Target, the gamma-soluble NSF attachment protein of flowering plants (possibly a single domain): MPDHQIAAMEPDPIAVGASSSPARASELYRECGRPQPASDALAKGASALEEKSPEEAIKMYDEACSVLEEDGKEQMAFDLYHAAAALYIKMVKYSDAGALFLRLGSAADKCNAINSQCKAYLSAIIIYLYTHDF

Starting nanobody: EVQLVESGGGLVQPGGSLRLSCTTSTSLSEFKRMGWYRQAPGKQRELVASITSYGRTNYADSMKGRFTISRDNARNTVFLEMNNLTTEDTAVYYCNAGQWRFYPDGSEYWGQGTQVTVSS

A model of the two together, with the target as the first chain:
């Protein structure tokens, strides 16, 4: 039976590439001068890798950040720092998460994003206290 | 221990071309970014071109259109194709490899450099 056509969409060709190769889709978006979709493709790919290949997911989040930062969209990259730090916490790599929050604080300072800066540095302190209280 | 070995430098006439190579002792995927910098006598070291492990390239404005960076993962090698060279391109060219920035140490590795001299 079934006339069920789940794949009968008329997708954006770059979006179809994103579902099968996030890095390739990101490259194509970037070549078209579209850094936000390029970063989003990498971030979605990273999210999908978190369980099976967490170290590769971290690398992919890193590249997604760089795509936005090179286009001057530094504040838009803050969520990617948070995603990578959360993954490090899931991996029980608290030192690495703390270091990443310090980098986020520095990045927020350069953007004069004072609330994001304060939150990032507080998160780093909490990680430090958590790891040294045990 | 990470090692970067440059080759392909030398003497070339104005308008000529050279291809620099940088071979690493480890897989290129171990680095976020590979690149070429140059330092002319009496000047500060400056970026020429870089390429990420995902293939994203960046060029200094003055090199755009004349220089091309590429990578060959199978040979652990990054190339710099330099065309239409002028005497102002005379410098020592250094290979550089940068770590993933989400890794805490942020280490960089440098090659020993290869001399490129453009003169008639």
């Amino acid at each position: 039976m079934p006339d069920h056509q789940i794949a009968a969409m008329e997708p954006d060709p770059i979006a179809v590439g994103a579902s099968s190769s996030p890095a390739r889709a990101s490259e194509l978006y970037r070549e078209c001068g579209r850094p936000q979709p390029a970063s989003d493709a990498l971030a979605k790919g990273a999210s999908a890798l978190e369980e099976k290949s967490p170290e590769e997911a971290i690398k992919m989040y890193d590249e997604a950040c760089s795509v936005l930062e090179e286009d001057g969209k530094e504040q838009m990259a803050f969520d990617l720092y948070h995603a990578a730090a959360a993954l490090y916490i899931k991996m029980v790599k608290y030192s690495d998460a703390g270091a990443l929050f310090l980098r986020l604080g520095s990045a927020a300072d350069k953007c004069n994003a004072i609330n994001s800066q304060c939150k990032a540095y507080l998160s780093a302190i909490i990680i430090y206290l958590y790891t040294h209280d045990f | 221990e990470v090692q970067l070995v440059e080759s392909g430098g030398g003497l070339v006439q104005p308008g000529g071309s050279l291809r620099l190579s940088c071979t690493t002792s480890t897989s290129l995927s171990e680095f976020k970014r590979m690149g070429w910098y140059r330092q002319a006598p009496g000047k500060q070291r400056e970026l020429v071109a870089s390429i990420t492990s995902y293939g994203r390239t960046n060029y200094a404005d003055s090199m755009k259109g004349r220089f091309t960076i590429s990578r060959d993962n199978a040979r652990n090698t990054v190339f710099l194709e330099m065309n239409n060279l002028t005497t102002e391109d005379t410098a020592v060219y250094y290979c550089n490899a940068g770590q993933w920035r989400f890794y805490p140490d942020g280490s960089e590795y440098w090659g020993q450099g290869t001399q490129v001299t453009v003169s008639s």

The site lay on target helices, where an acidic stretch (D62, E63, E69, E70) adjoined a largely hydrophobic patch (Y61, C65, Y81, A84, L100). The nanobody's CDR1 and CDR2 loops met the acidic stretch, while CDR3 also reached the patch. Numbering is sequential along each chain, not by an antibody scheme.

Every structure and effect here was predicted, and none was measured. Each mutant was compared with the reference, the best design up to that point.

## Mutant 1: R56F

In CDR2, R56 formed salt bridges with target E63 and E70 while lying against the like-charged R30. With phenylalanine, predicted binding was about the same, and the reference stayed. The ring rested on target A23, R24 and E27, so new packing and reduced repulsion may have offset the lost bridges.

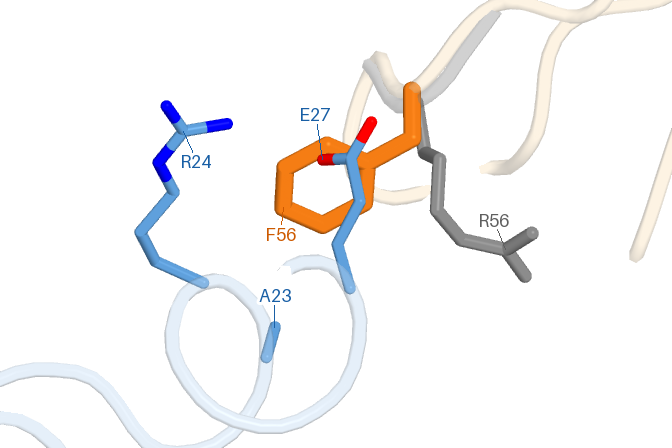
R56F near target A23, R24 and E27, with the old binder overlaid on the new pose (old side chain gray, new orange, target blue). The close-ups each come from a single predicted structure, whose polar contacts are dashed; only those that persist from model to model count as bonds in the text.

## Mutant 2: K32S

K32 in CDR1 made a salt bridge to target D62 and a hydrogen bond to S66. The mutant ranked far better and became the reference. Serine had no lasting contact, but new hydrogen bonds joined binder R56, N58 and R101 to target S66, E70 and D62, respectively. Removing the long lysine perhaps let the other loops settle more favorably.

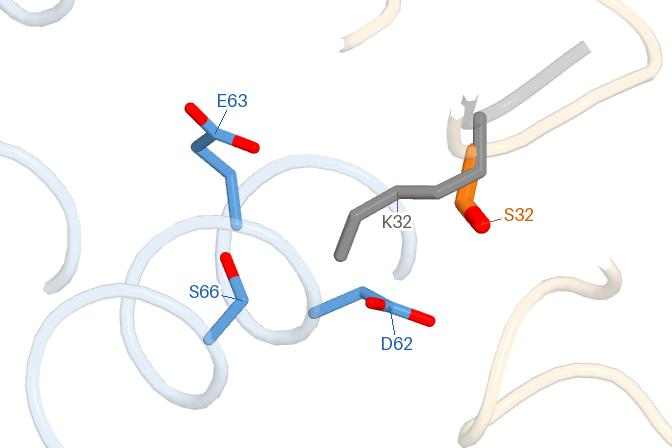
K32S beside target D62, E63 and S66.

## Mutant 3: R56N

Besides its salt bridges, binder R56 now touched target R30, S66 and V67. Asparagine was predicted to impair binding severely. It still contacted R30 and hydrogen-bonded to E63, but both bridges were gone. Since phenylalanine had been tolerated, reduced packing probably mattered alongside charge.

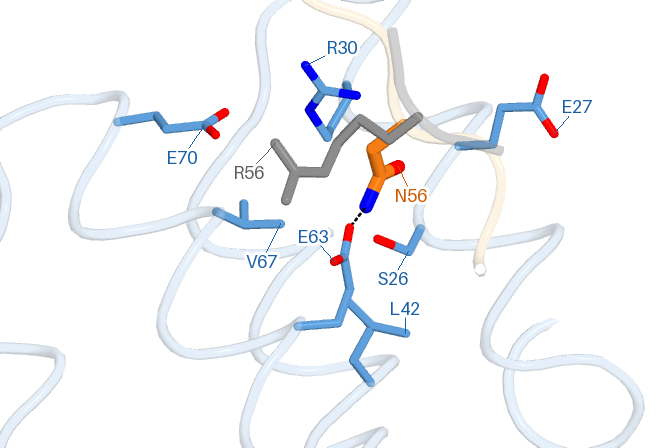
R56N among target R30, E63, V67 and E70.

## Mutant 4: F102N

The ring of CDR3's F102 nestled in the target's hydrophobic patch. Predicted binding was much weaker after the replacement, and the nanobody could not be placed reliably. A small polar amide is probably a poor substitute for a ring in such surroundings.

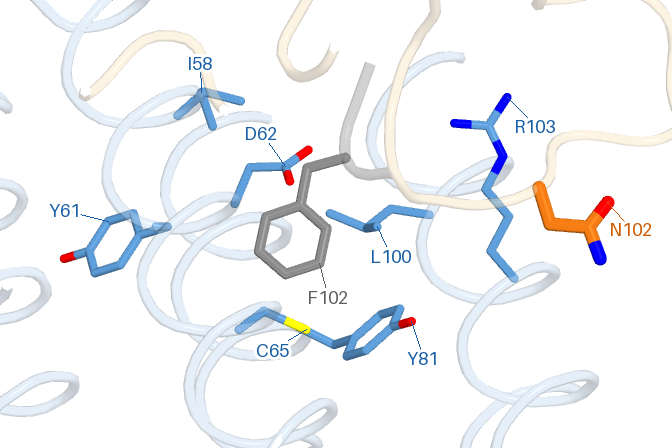
F102N overlaid on the earlier pose, near target Y61, C65, Y81 and L100.

## Mutant 5: S32G+R56N+R101Y

Binder S32 had no regular partner, R56 bridged to target E63 and E70, and R101 in CDR3 bridged to D62 and E69. The predicted effect was strongly negative, with no trustworthy model of the complex. R56N had been damaging alone and might account for this, leaving the other two replacements unjudged.

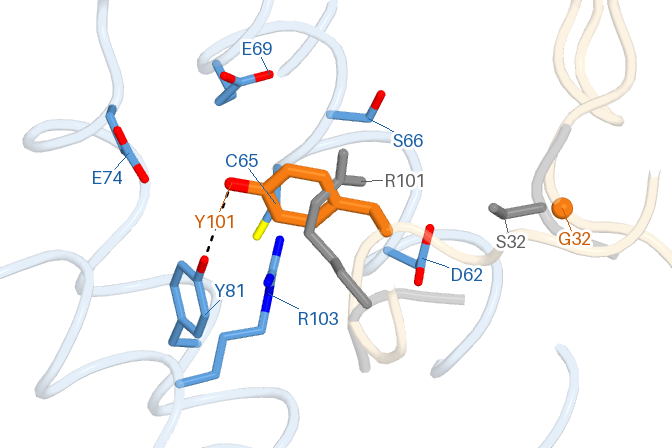
R101Y and S32G with target D62, S66 and E69.

## Mutant 6: Y54F

Y54 in CDR2 lay against target A23, K59, M60 and E63, and hydrogen-bonded to the M60 backbone. Removing its hydroxyl was predicted to improve binding, and this became the reference. Phenylalanine kept the packing without the hydrogen bond. Possibly that bond had not repaid the cost of stripping water from the hydroxyl.

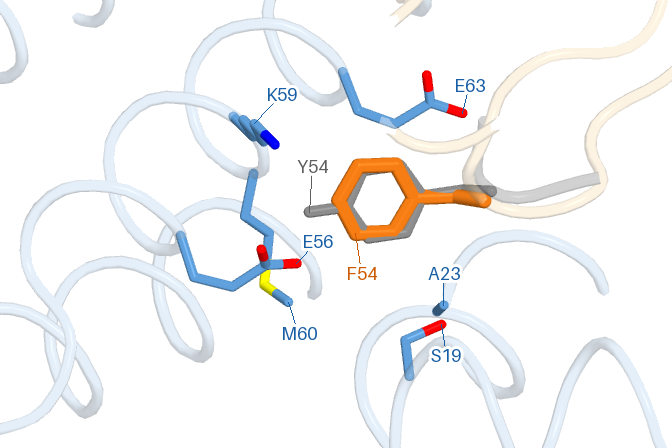
Y54F against target A23, K59, M60 and E63.

## Mutant 7: F54L

Binder F54 spanned target A23, K59, M60 and E63. Leucine ranked far worse. It reached A23 and E63 but neither K59 nor M60, and binder S29 lost its backbone hydrogen bond to target K59. This surface seemed to call for a broad, flat ring.

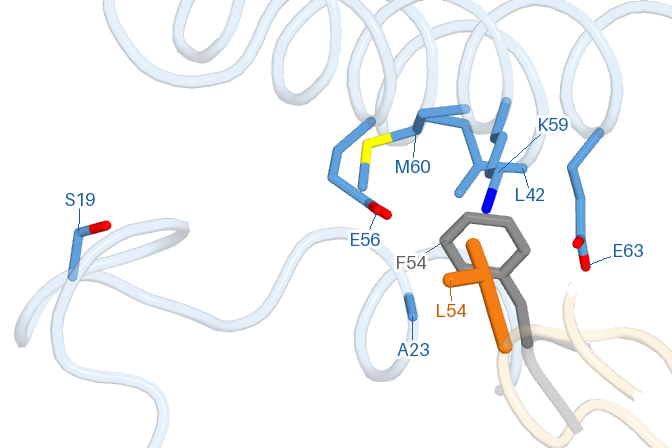
F54L with target A23, K59, M60 and E63.

## Mutant 8: S32A+R101Q+D105G

Binder R101 formed salt bridges with target D62 and E69, D105 in CDR3 only grazed target R103, and S32 lacked a consistent contact. The combination was predicted to stabilize the complex and was carried forward as the reference.

Q101 kept the backbone hydrogen bonds to target D62 and R103, hydrogen-bonded to E69 and leaned on R103. Neither A32 nor G105 held a contact. A neutral side chain may sit more comfortably beside the target's arginine, but no single replacement can take the credit.

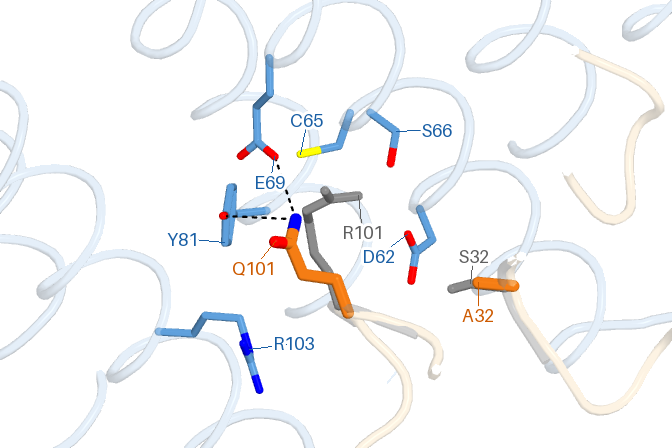
R101Q and S32A near target D62, E69 and R103.

## Mutant 9: R56E

Binder R56 still paired with target E63 and E70, close to R30. Reversing its charge weakened predicted binding. Glutamate gained a salt bridge to target R30 but approached the like-charged E63, which lost its contacts with binder T52 and F54. The exchange apparently cost more than it returned.

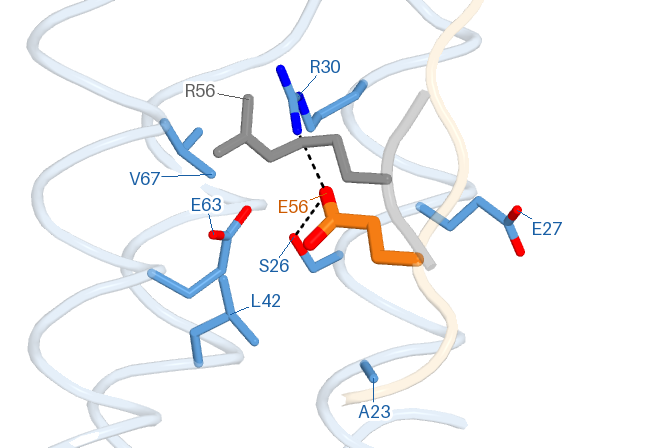
R56E among target S26, E27, R30 and E63.

## Mutant 10: F102H

Binder F102 contacted target Y61, L80, Y81, L100 and their neighbors. Histidine was predicted to destabilize the complex greatly, and no dependable pose emerged. A smaller, polar ring seemed insufficient, pointing to a need for hydrophobic bulk.

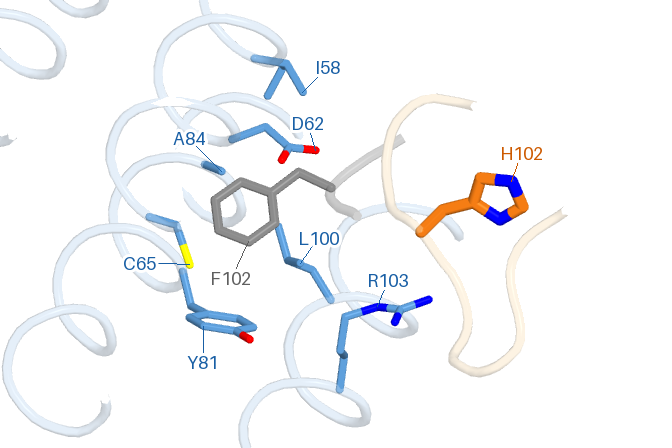
F102H overlaid on the earlier pose, near target C65, Y81, A84 and L100.

## Mutant 11: W100F

W100 in CDR3 rested on target K59 and D62. The ranking hardly moved, so tryptophan was retained. Phenylalanine touched the same residues, suggesting that one ring could supply the useful packing.

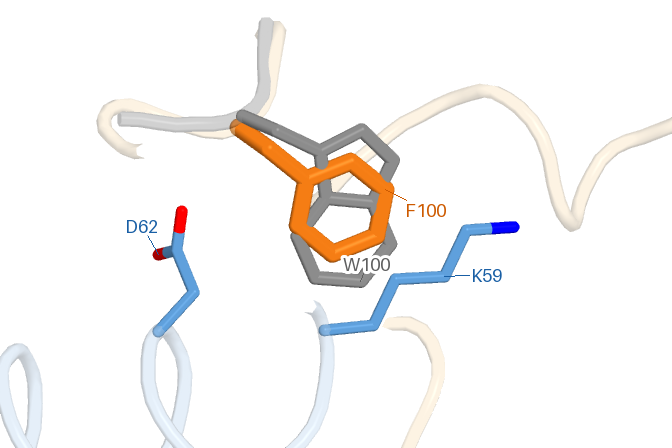
W100F beside target K59 and D62.

## Mutant 12: A32G+S53A+Q101I

Binder Q101 hydrogen-bonded to target E69, whereas A32 and CDR2's S53 had no persistent partners. Together, the replacements had a negative predicted effect. Isoleucine packed against target D62, C65 and S66 without the E69 bond, while binder F54 lost target A23 and binder N58 lost target E70. Any of these losses could have contributed, and the blame cannot be assigned to one replacement.

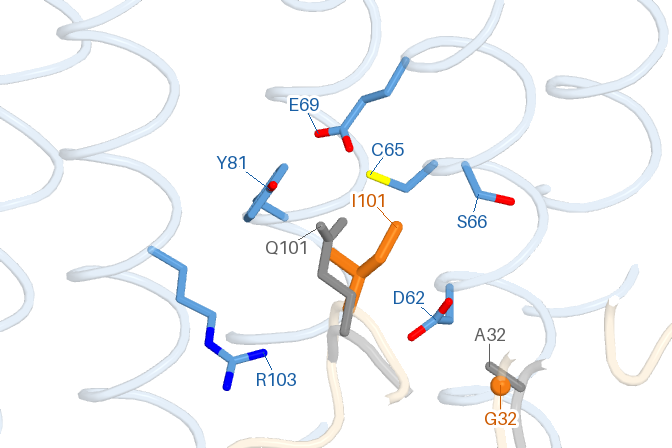
Q101I and A32G with target D62, C65, S66 and E69.

## Mutant 13: G98D+Q101R+Y103S

Within CDR3, G98 made no stable contact, Q101 engaged target E69 and R103, and Y103 brushed target E55, I58, D62 and Y88. Predicted binding was essentially unchanged, and the reference stood. Arginine regained its bridges to target D62 and E69, while D98 and S103 made little or no contact. The added bridges brought no evident advantage, though the accompanying changes could have masked one.

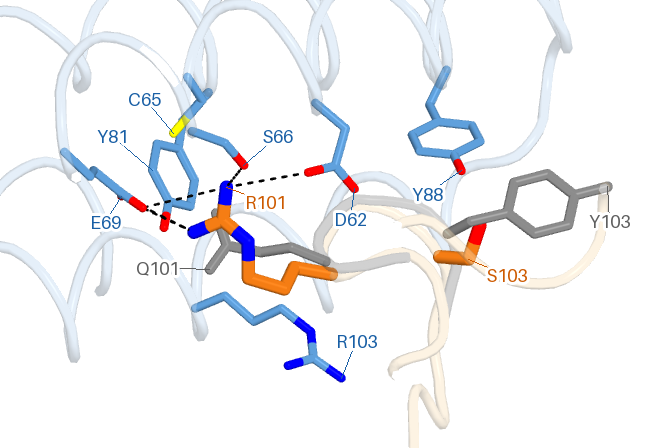
Q101R and Y103S near target D62, E69, Y88 and R103.

## Mutant 14: R56N

In the current reference, R56 retained its bridges to target E63 and E70 and its contacts with R30, S66 and V67. The mutant ranked much worse. Asparagine hydrogen-bonded to target E63 and the E27 backbone, and binder N58 again lost target E70. The short amide apparently replaced neither arginine's reach nor its charge.

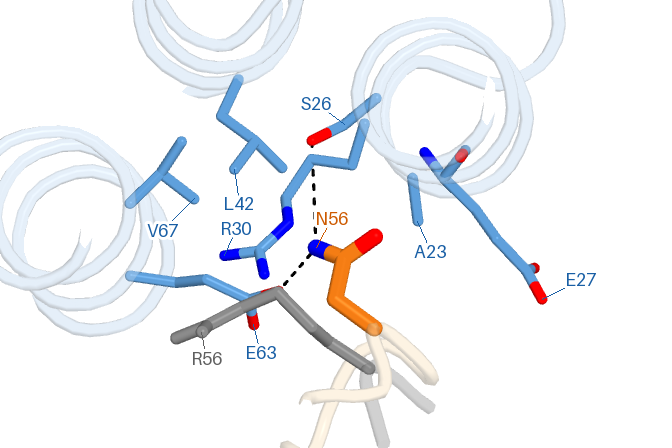
R56N with target E27, R30, E63 and V67.

## Mutant 15: G55L+Q101L+Y103Q

G55 in CDR2 had no sustained contact, binder Q101 bonded to target E69, and binder Y103 only skimmed the surface. The predicted effect was neutral, and the replacements were not kept. L55 found no partner, and Q103 touched only lightly. L101 preserved the backbone bonds and the packing against target R103, suggesting that the E69 bond was dispensable in this combination.

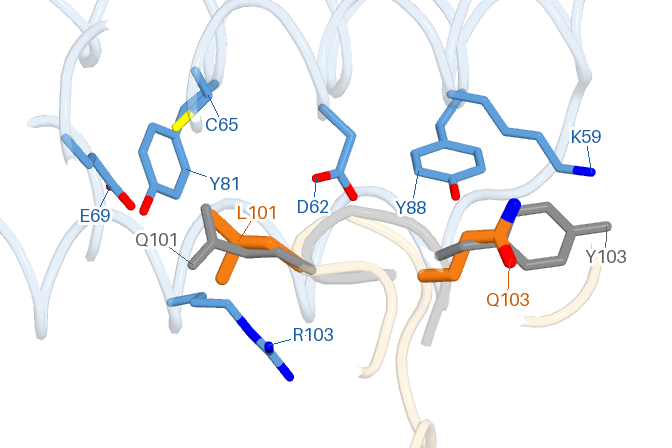
Q101L and Y103Q near target K59, D62, Y88 and R103.

## The final design

The best design overall was mutant 8: EVQLVESGGGLVQPGGSLRLSCTTSTSLSEFARMGWYRQAPGKQRELVASITSFGRTNYADSMKGRFTISRDNARNTVFLEMNNLTTEDTAVYYCNAGQWQFYPGGSEYWGQGTQVTVSS

It carried K32A+Y54F+R101Q+D105G, ranked far better than the start and had a confidently predicted interface.

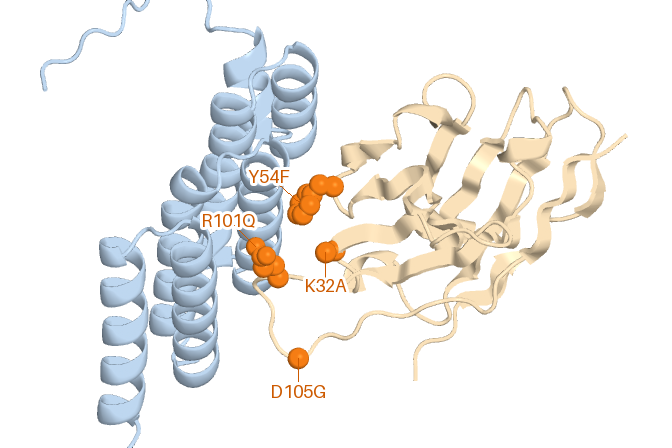
The final complex, with the target pale blue, the binder pale orange and side chains that differ from the start as orange spheres.

## What this target wants

The predictions favored an interface carried by binder positions 102, 54 and 56. Phenylalanine suited both 102, in the hydrophobic patch, and 54, across target K59 and M60. At 56 they favored arginine reaching target E63 and E70, although phenylalanine matched it in the starting design.

Binder position 32 did well with serine or alanine, and 100 accepted tryptophan or phenylalanine. Position 101 kept its backbone hydrogen bonds with varied side chains, and glutamine, arginine and leucine appeared there in similarly ranked designs.

The predictions argued against lysine at 32, leucine at 54, asparagine or glutamate at 56, and asparagine or histidine at 102. Even on this acidic surface, they often rewarded a well-fitting side chain more than another salt bridge.